Nanobody variants against galectin-3-like isoform X2

Target, galectin-3-like isoform X2 from Percomorphaceae: MTMAVLSSSTCGSHWFKVDFVKGSDVVFHFNPRFSEETIVRNSNVDGSWGPEEREGGFPFVQGQRFELKILVEEDSFKVAVDGTHLLEYEHRVGGLEEVTLLRVTGDVVLHSAAPSMI

Starting nanobody and first parent sequence, numbered sequentially: QVQLQESGGGLVQAGGSLRLSCAASGTISSFAVMGWYRQAPGKEREFVATISSGGFTNYADSVKGRFTISRDNAKNTVYLQMNSLKPEDTAVYYCAVSLLGFLVEYDASGYWGQGTQVTVSS

Predicted structure:
Amino acid sequence: MTMAVLSSSTCGSHWFKVDFVKGSDVVFHFNPRFSEETIVRNSNVDGSWGPEEREGGFPFVQGQRFELKILVEEDSFKVAVDGTHLLEYEHRVGGLEEVTLLRVTGDVVLHSAAPSMI
Amino acid sequence: QVQLQESGGGLVQAGGSLRLSCAASGTISSFAVMGWYRQAPGKEREFVATISSGGFTNYADSVKGRFTISRDNAKNTVYLQMNSLKPEDTAVYYCAVSLLGFLVEYDASGYWGQGTQVTVSS
Repeated sequence: MTMAVLSSSTCGSHWFKVDFVKGSDVVFHFNPRFSEETIVRNSNVDGSWGPEEREGGFPFVQGQRFELKILVEEDSFKVAVDGTHLLEYEHRVGGLEEVTLLRVTGDVVLHSAAPSMI
Repeated sequence: QVQLQESGGGLVQAGGSLRLSCAASGTISSFAVMGWYRQAPGKEREFVATISSGGFTNYADSVKGRFTISRDNAKNTVYLQMNSLKPEDTAVYYCAVSLLGFLVEYDASGYWGQGTQVTVSS
């Protein structure tokens, strides 16, 4: 079981995203947007975005450091921030073993990124 | 600690081919991801290709169909076969290893080699 652990700080007021990339597809797009106080989750397959998932809280505070954990489970991604469970995103795209790239973009400073084995 | 040594760079005419190699010394995990990045003059370092220990790959759109990444797990070595080279492929190519099970596109925390120059003349 694989988990991505990111230690980051927000550094602006717009948005940031964490993408799990499989070729040209994004299997899990995790996109906190500060102005909307919403975390948008989606997948991009063959250049097309699916339906957005937006429910849940927004634990990110502008300028604050946080620890983001994204656990890759059999049926879903599970996301925790600073040790507290935040959301679950059911897999829309198979072949997760083909994901070798994590993309972090936007108003965020990446201090570290590490997998953790459970 | 992991040490990385790239080789195989050089000068080649457009349309030509090169094969880069990178040997990793030290202890790497069975789930390590290896990859290649490049940095052209005046540009930020960009992702080229990654490969898992199980052989699963990702490529930047700009190199798909022209470059092939491969690895020899017994030798802890990753390769980049570069075909149909274009002048815009001119860059220093860096080998990278993440012991973490993925590489981050702009990651500052992975292990990196010293780079090998690839120059594609028109």

All structures and effects on binding described here are computed predictions, not measurements.

1. Nanobody S52 in CDR2 grazes target E97 and T100, and L99 in CDR3 grazes target P115. What do S52→L and L99→I do?

Result: The variant is predicted to weaken binding. It has no reliable pose, so its contacts are unknown. Leucine may fit poorly beside these polar residues, but either change could be responsible.

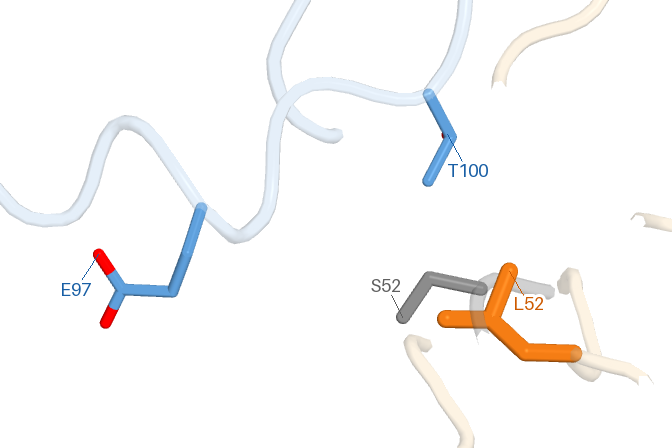
S52→L beside target E97 and T100, with the old side chain gray, the new one orange and target residues blue. These views use one predicted model apiece and draw its polar contacts as dashes; the text follows the consensus of the predictions, so the two can differ.

2. N58 in CDR2 rests against target K22 and hydrogen-bonds to target T100 and the G23 backbone. F102 in CDR3 contacts target A4, T100, L102 and P115. What follows from N58→D and F102→L?

Result: Weaker binding is predicted, with no dependable structure. Aspartate lacks asparagine's side-chain hydrogen-bond donor, and leucine offers less surface than phenylalanine; either loss could matter.

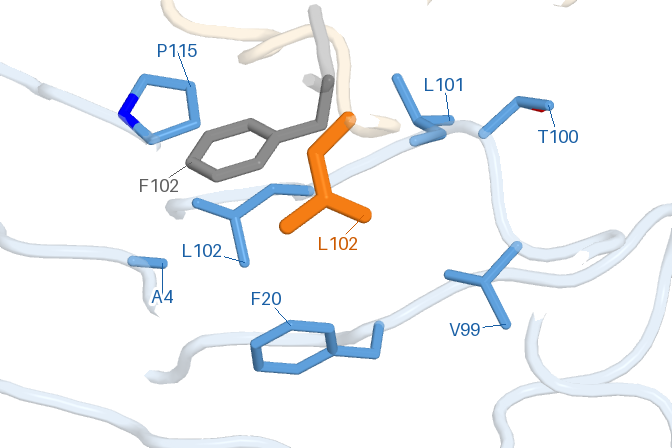
F102→L among target A4, F20, T100, L102 and P115.

3. Next to F102 and its largely nonpolar contacts, nanobody L103 pairs its backbone with those of target T100 and L102. How do F102→P and L103→F fare?

Result: They are predicted to weaken binding, and the pose is uncertain. Proline removes the aromatic ring and may distort the adjacent strand pairing.

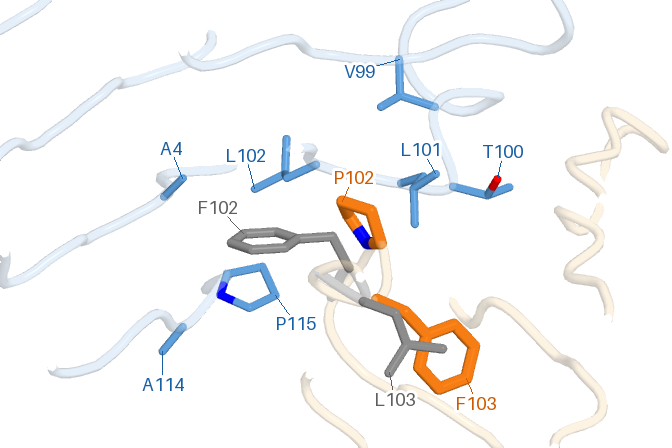
F102→P and L103→F near target A4, T100, L102 and P115.

4. I51 in CDR2 skims target T100, while V104 in CDR3 skims target L101, L102, L110 and A113. What happens with I51→E and V104→T?

Result: Binding is expected to weaken. No trustworthy contacts explain this, though both changes add polarity where nonpolar side chains may support folding or packing.

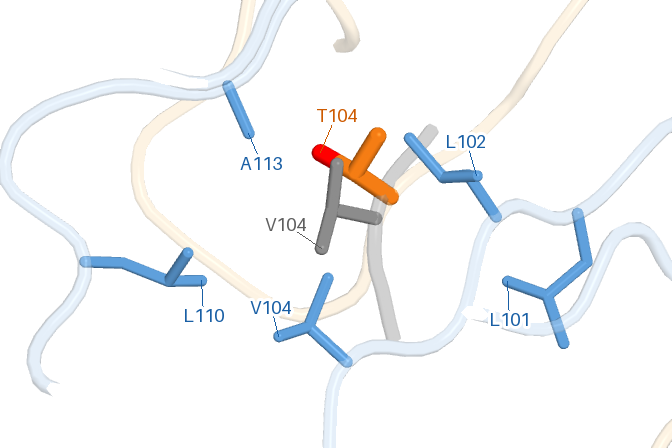
Nanobody V104→T near target L101, L102, L110 and A113.

5. F56 in CDR2 lies against target E97 and E98, and nanobody N58 hydrogen-bonds to target G23 and T100. What is the effect of F56→W with N58→D?

Result: This pair is predicted to weaken binding, leaving no clear pose. Both variants containing D58 lose ground, perhaps because it adds negative charge near an acidic target loop, but neither isolates it.

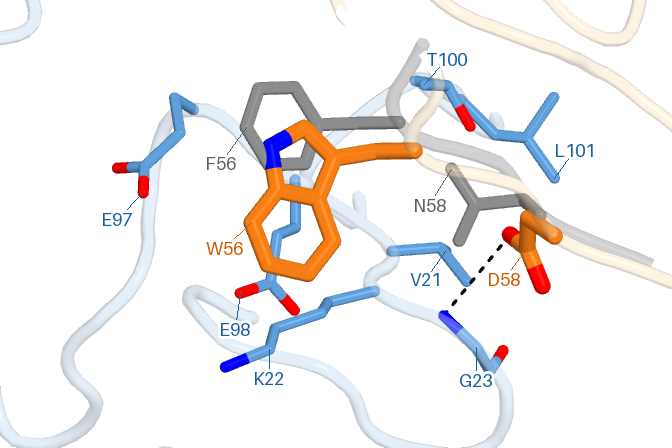
N58→D and F56→W near target K22, G23, E97, E98 and T100.

6. V33 in CDR1 contacts target T100, and L100 in CDR3 contacts target A114 and P115. Nanobody S53 and S98 make no lasting contact. What comes of V33→I, S53→Y, S98→A and L100→F?

Result: The variant is predicted to strengthen binding and becomes the parent sequence. I33 stays on target T100, F100 now lies against target M117, and Y53 and A98 still lack steady contacts. An aromatic ring suits methionine's polarizable side chain, a plausible contribution, although the changes cannot be separated.

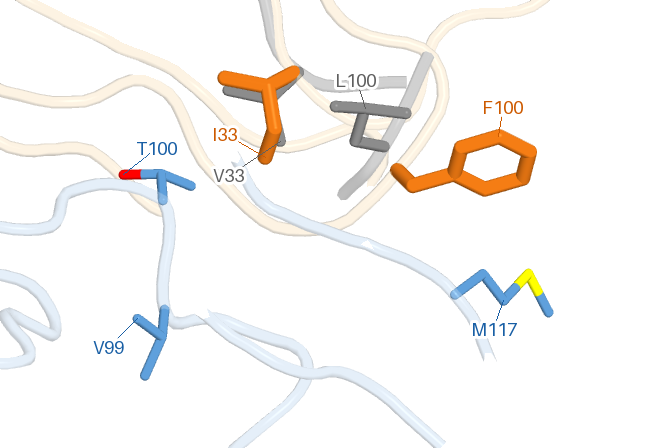
L100→F and V33→I near target V99, T100 and M117, with the old binder laid onto the new pose.

7. S30 in CDR1 has no steady partner, and nanobody F56 now rests on target E98. How does binding respond to S30→R and F56→Y?

Result: A large weakening is predicted, without a credible pose. Tyrosine's hydroxyl might crowd the target or shed water without finding a partner, though arginine could also contribute.

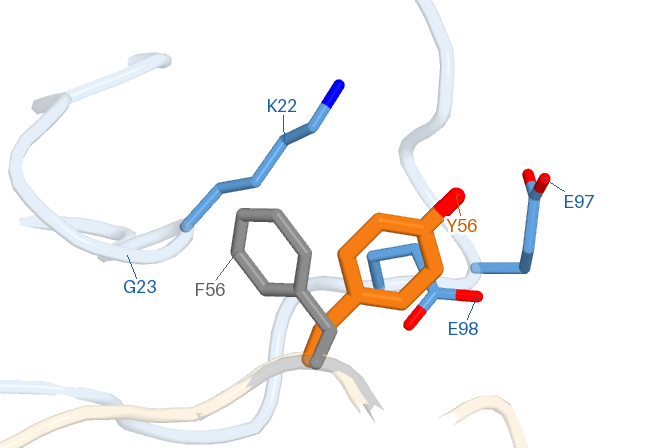
F56→Y overlaid on the parent's pose, near target K22, G23, E97 and E98.

8. Nanobody I33 touches target T100, and nanobody F102 nestles among target A4, T100, L101, L102 and P115. What do I33→L and F102→H bring?

Result: They are predicted to weaken binding greatly. The pose is unresolved, but polar histidine is probably a poor substitute in such greasy surroundings.

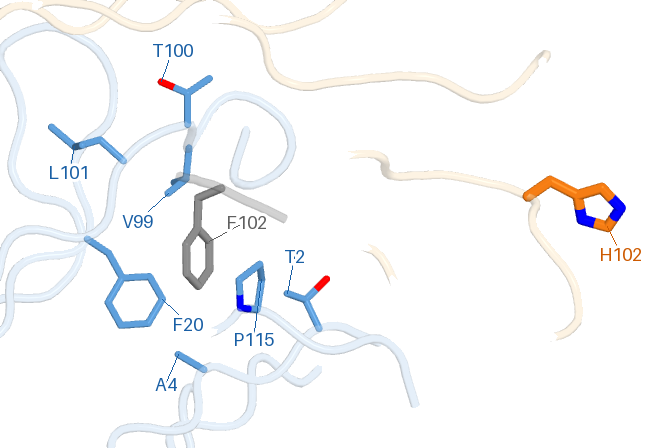
F102→H overlaid on the parent's pose, near target A4, F20, L101 and P115.

9. T50 in CDR2 hydrogen-bonds to target T100, and Y106 in CDR3 leans on target L110. What follows from T50→P and Y106→T?

Result: Stronger binding is predicted, and both changes are kept. P50 packs against target T100, while T106 only brushes target V104 and L110. Nanobody N58 now rests on target G23 but loses its hydrogen bonds to G23 and T100. These contacts do not readily explain the gain; proline may favor a backbone shape that fits better.

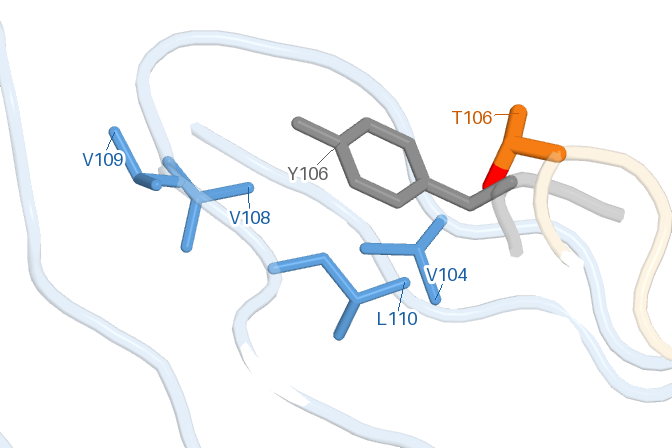
Y106→T near target V104, V108, V109 and L110.

10. Nanobody S30 still has no steady partner, and F56 contacts target K22 and E98. What happens with S30→R and F56→L?

Result: This variant is predicted to strengthen binding and is the new parent sequence. R30 makes no lasting contact, while L56 touches target K22, G23 and E98, so leucine apparently serves this surface too. Because R30 is tolerated here, tyrosine is the likelier cause of the loss in variant 7, although the parent sequences differ.

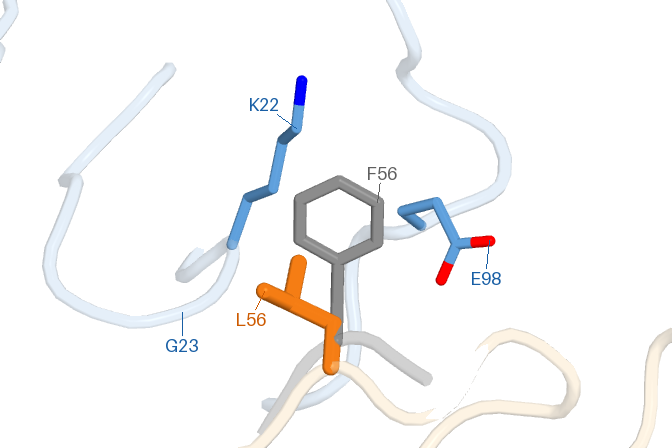
F56→L beside target K22, G23 and E98.

11. Nanobody L56 sits against target K22, G23 and E98, and its CDR2 neighbor T57 grazes target G23. How do L56→F and T57→N fare?

Result: Binding is predicted to strengthen, and both changes carry forward. F56 keeps leucine's partners, and N57 lightly touches target G23 and S24. Nanobody S52 now packs against target E98, which also gains a hydrogen bond from the nanobody's G54 backbone. The pair may seat CDR2 better, so this does not show that phenylalanine alone beats leucine.

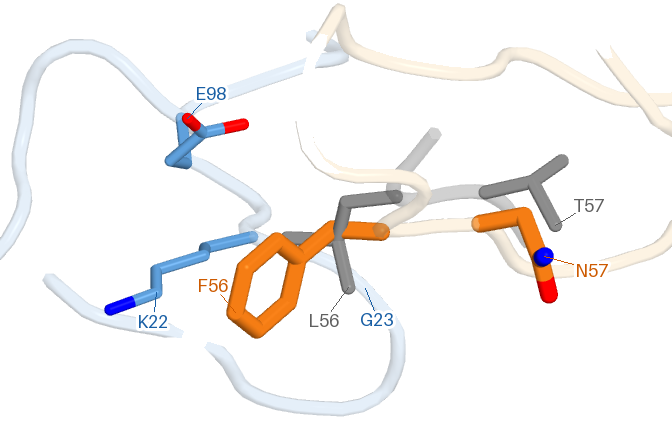
L56→F and T57→N beside target K22, G23 and E98.

12. Nanobody P50 rests on target T100, and nanobody F100 covers target P115, S116 and M117. What is the effect of P50→D with F100→Y?

Result: The changes are predicted to weaken binding sharply, and no reliable complex emerges. Burying aspartate's charge may be costly, as may burying the added hydroxyl.

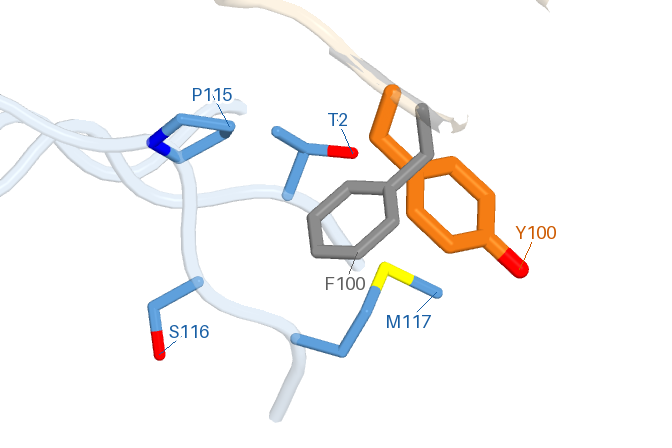
F100→Y overlaid on the parent's pose, near target T2, P115, S116 and M117.

13. The nanobody's G54 backbone bonds to target E98, and its F102 contacts target A4, F20, L101, L102, A114 and P115. Its L103 and E105 pair with the target backbone along T100 to L102, and E105 also touches target L101 and forms a salt bridge with target R103. What do G54→Y, F102→Y, L103→M and E105→F do?

Result: Much weaker binding is predicted, with no settled pose. Possible causes include removing the salt bridge, putting a hydroxyl in a nonpolar pocket and losing glycine's flexibility.

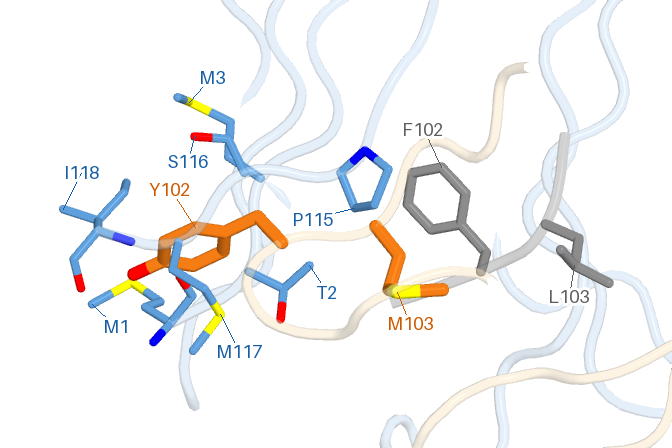
F102→Y and L103→M overlaid on the parent's pose, with target T2, M3, P115 and M117.

14. Nanobody I33 lies on target T100, and nanobody F102 occupies the pocket lined by target A4, F20 and L102. What comes of I33→P and F102→H?

Result: The variant is expected to weaken binding severely, and its placement is uncertain. Histidine again accompanies a large loss, suggesting that the pocket disfavors polarity, but both histidine variants also alter position 33.

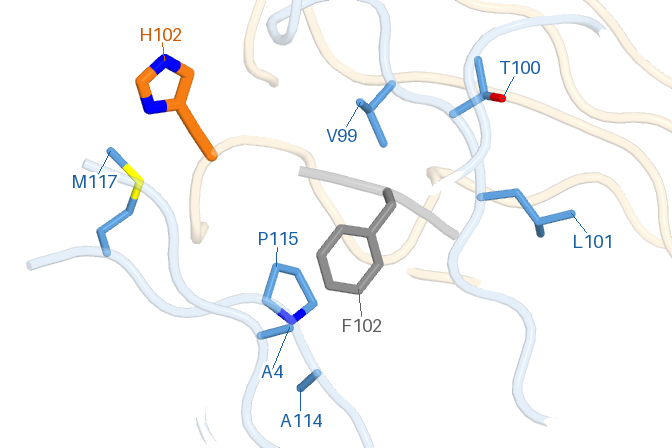
F102→H overlaid on the parent's pose, near target A4, L101, A114 and P115.

15. In CDR2, G54 bonds to target E98 and F56 contacts target K22, G23 and E98. In CDR3, V104 rests on target A113 and T106 brushes target V104 and L110. How does binding respond to G54→P, F56→I, V104→Y and T106→P?

Result: It is predicted to weaken greatly, with no dependable pose. Proline lacks the backbone NH that G54 probably offers target E98, and tyrosine may be too bulky at nanobody position 104, though no change is isolated.

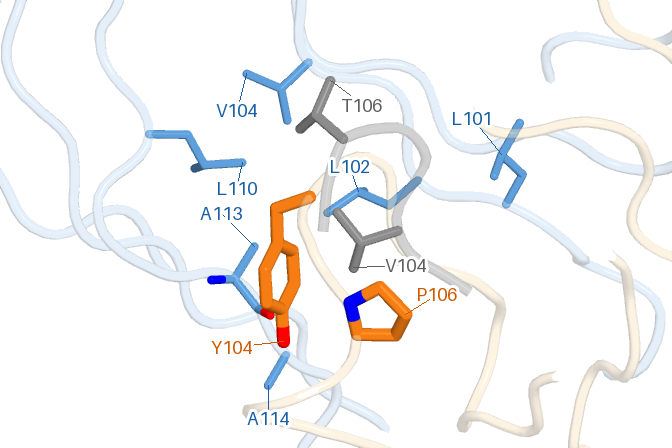
Nanobody V104→Y and T106→P overlaid on the parent's pose, near target L102, L110 and A113.

16. F31 in CDR1 lies against target E97, and nanobody S52 both touches and hydrogen-bonds to target E98. What happens with F31→L and S52→N?

Result: The pair is predicted to weaken binding. L31 only grazes target M117, while N52 bonds to the target's E97 backbone and contacts its T100. The G54 bond to target E98 and the F56 contact with target K22 disappear, suggesting that CDR2 shifts out of its favored position.

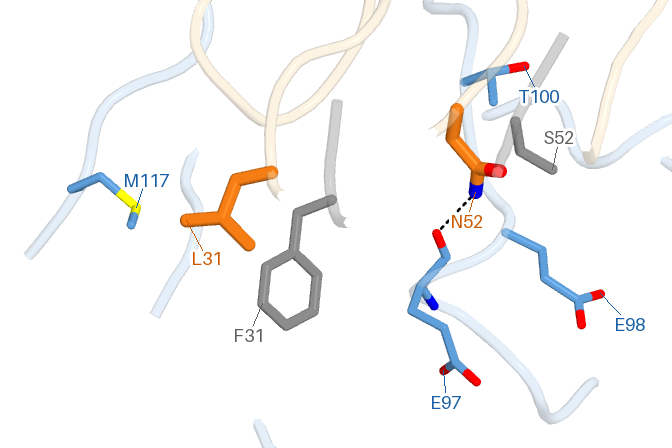
S52→N and F31→L near target E97, E98, T100 and M117.

The best design is variant 11, predicted to bind far more strongly than the start. It carries S30→R, V33→I, T50→P, S53→Y, T57→N, S98→A, L100→F and Y106→T, with F56 restored.

Final sequence: QVQLQESGGGLVQAGGSLRLSCAASGTISRFAIMGWYRQAPGKEREFVAPISYGGFNNYADSVKGRFTISRDNAKNTVYLQMNSLKPEDTAVYYCAVALFGFLVETDASGYWGQGTQVTVSS

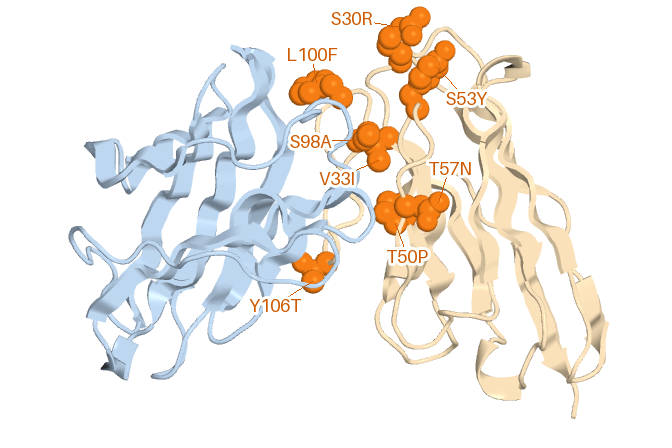
The final complex, with the target pale blue, the nanobody pale orange and side chains that differ from the start as orange spheres.

The predictions favor a CDR3 that pairs with the target strand at T100 to L102 through the backbones of nanobody L103 and E105, with that glutamate also reaching target R103. They favor phenylalanine at nanobody position 102 for the nonpolar pocket around target A4, F20 and L102, another at position 100 over target P115 to M117, and a compact nonpolar residue at position 104 against target A113.

Alongside these, nonpolar nanobody I33 and P50 cover target T100, framework F47 meets target L101, and F31 meets target E97. In CDR2, the favored arrangement has small S52 and G54 hydrogen-bonding to target E98, with phenylalanine or leucine at position 56 against target K22, G23 and E98.

The predictions disfavor replacing nanobody F102, adding acids at positions 50, 51 or 58, and enlarging S52 or G54. Every variant combines changes, so each of these single-position preferences remains an inference.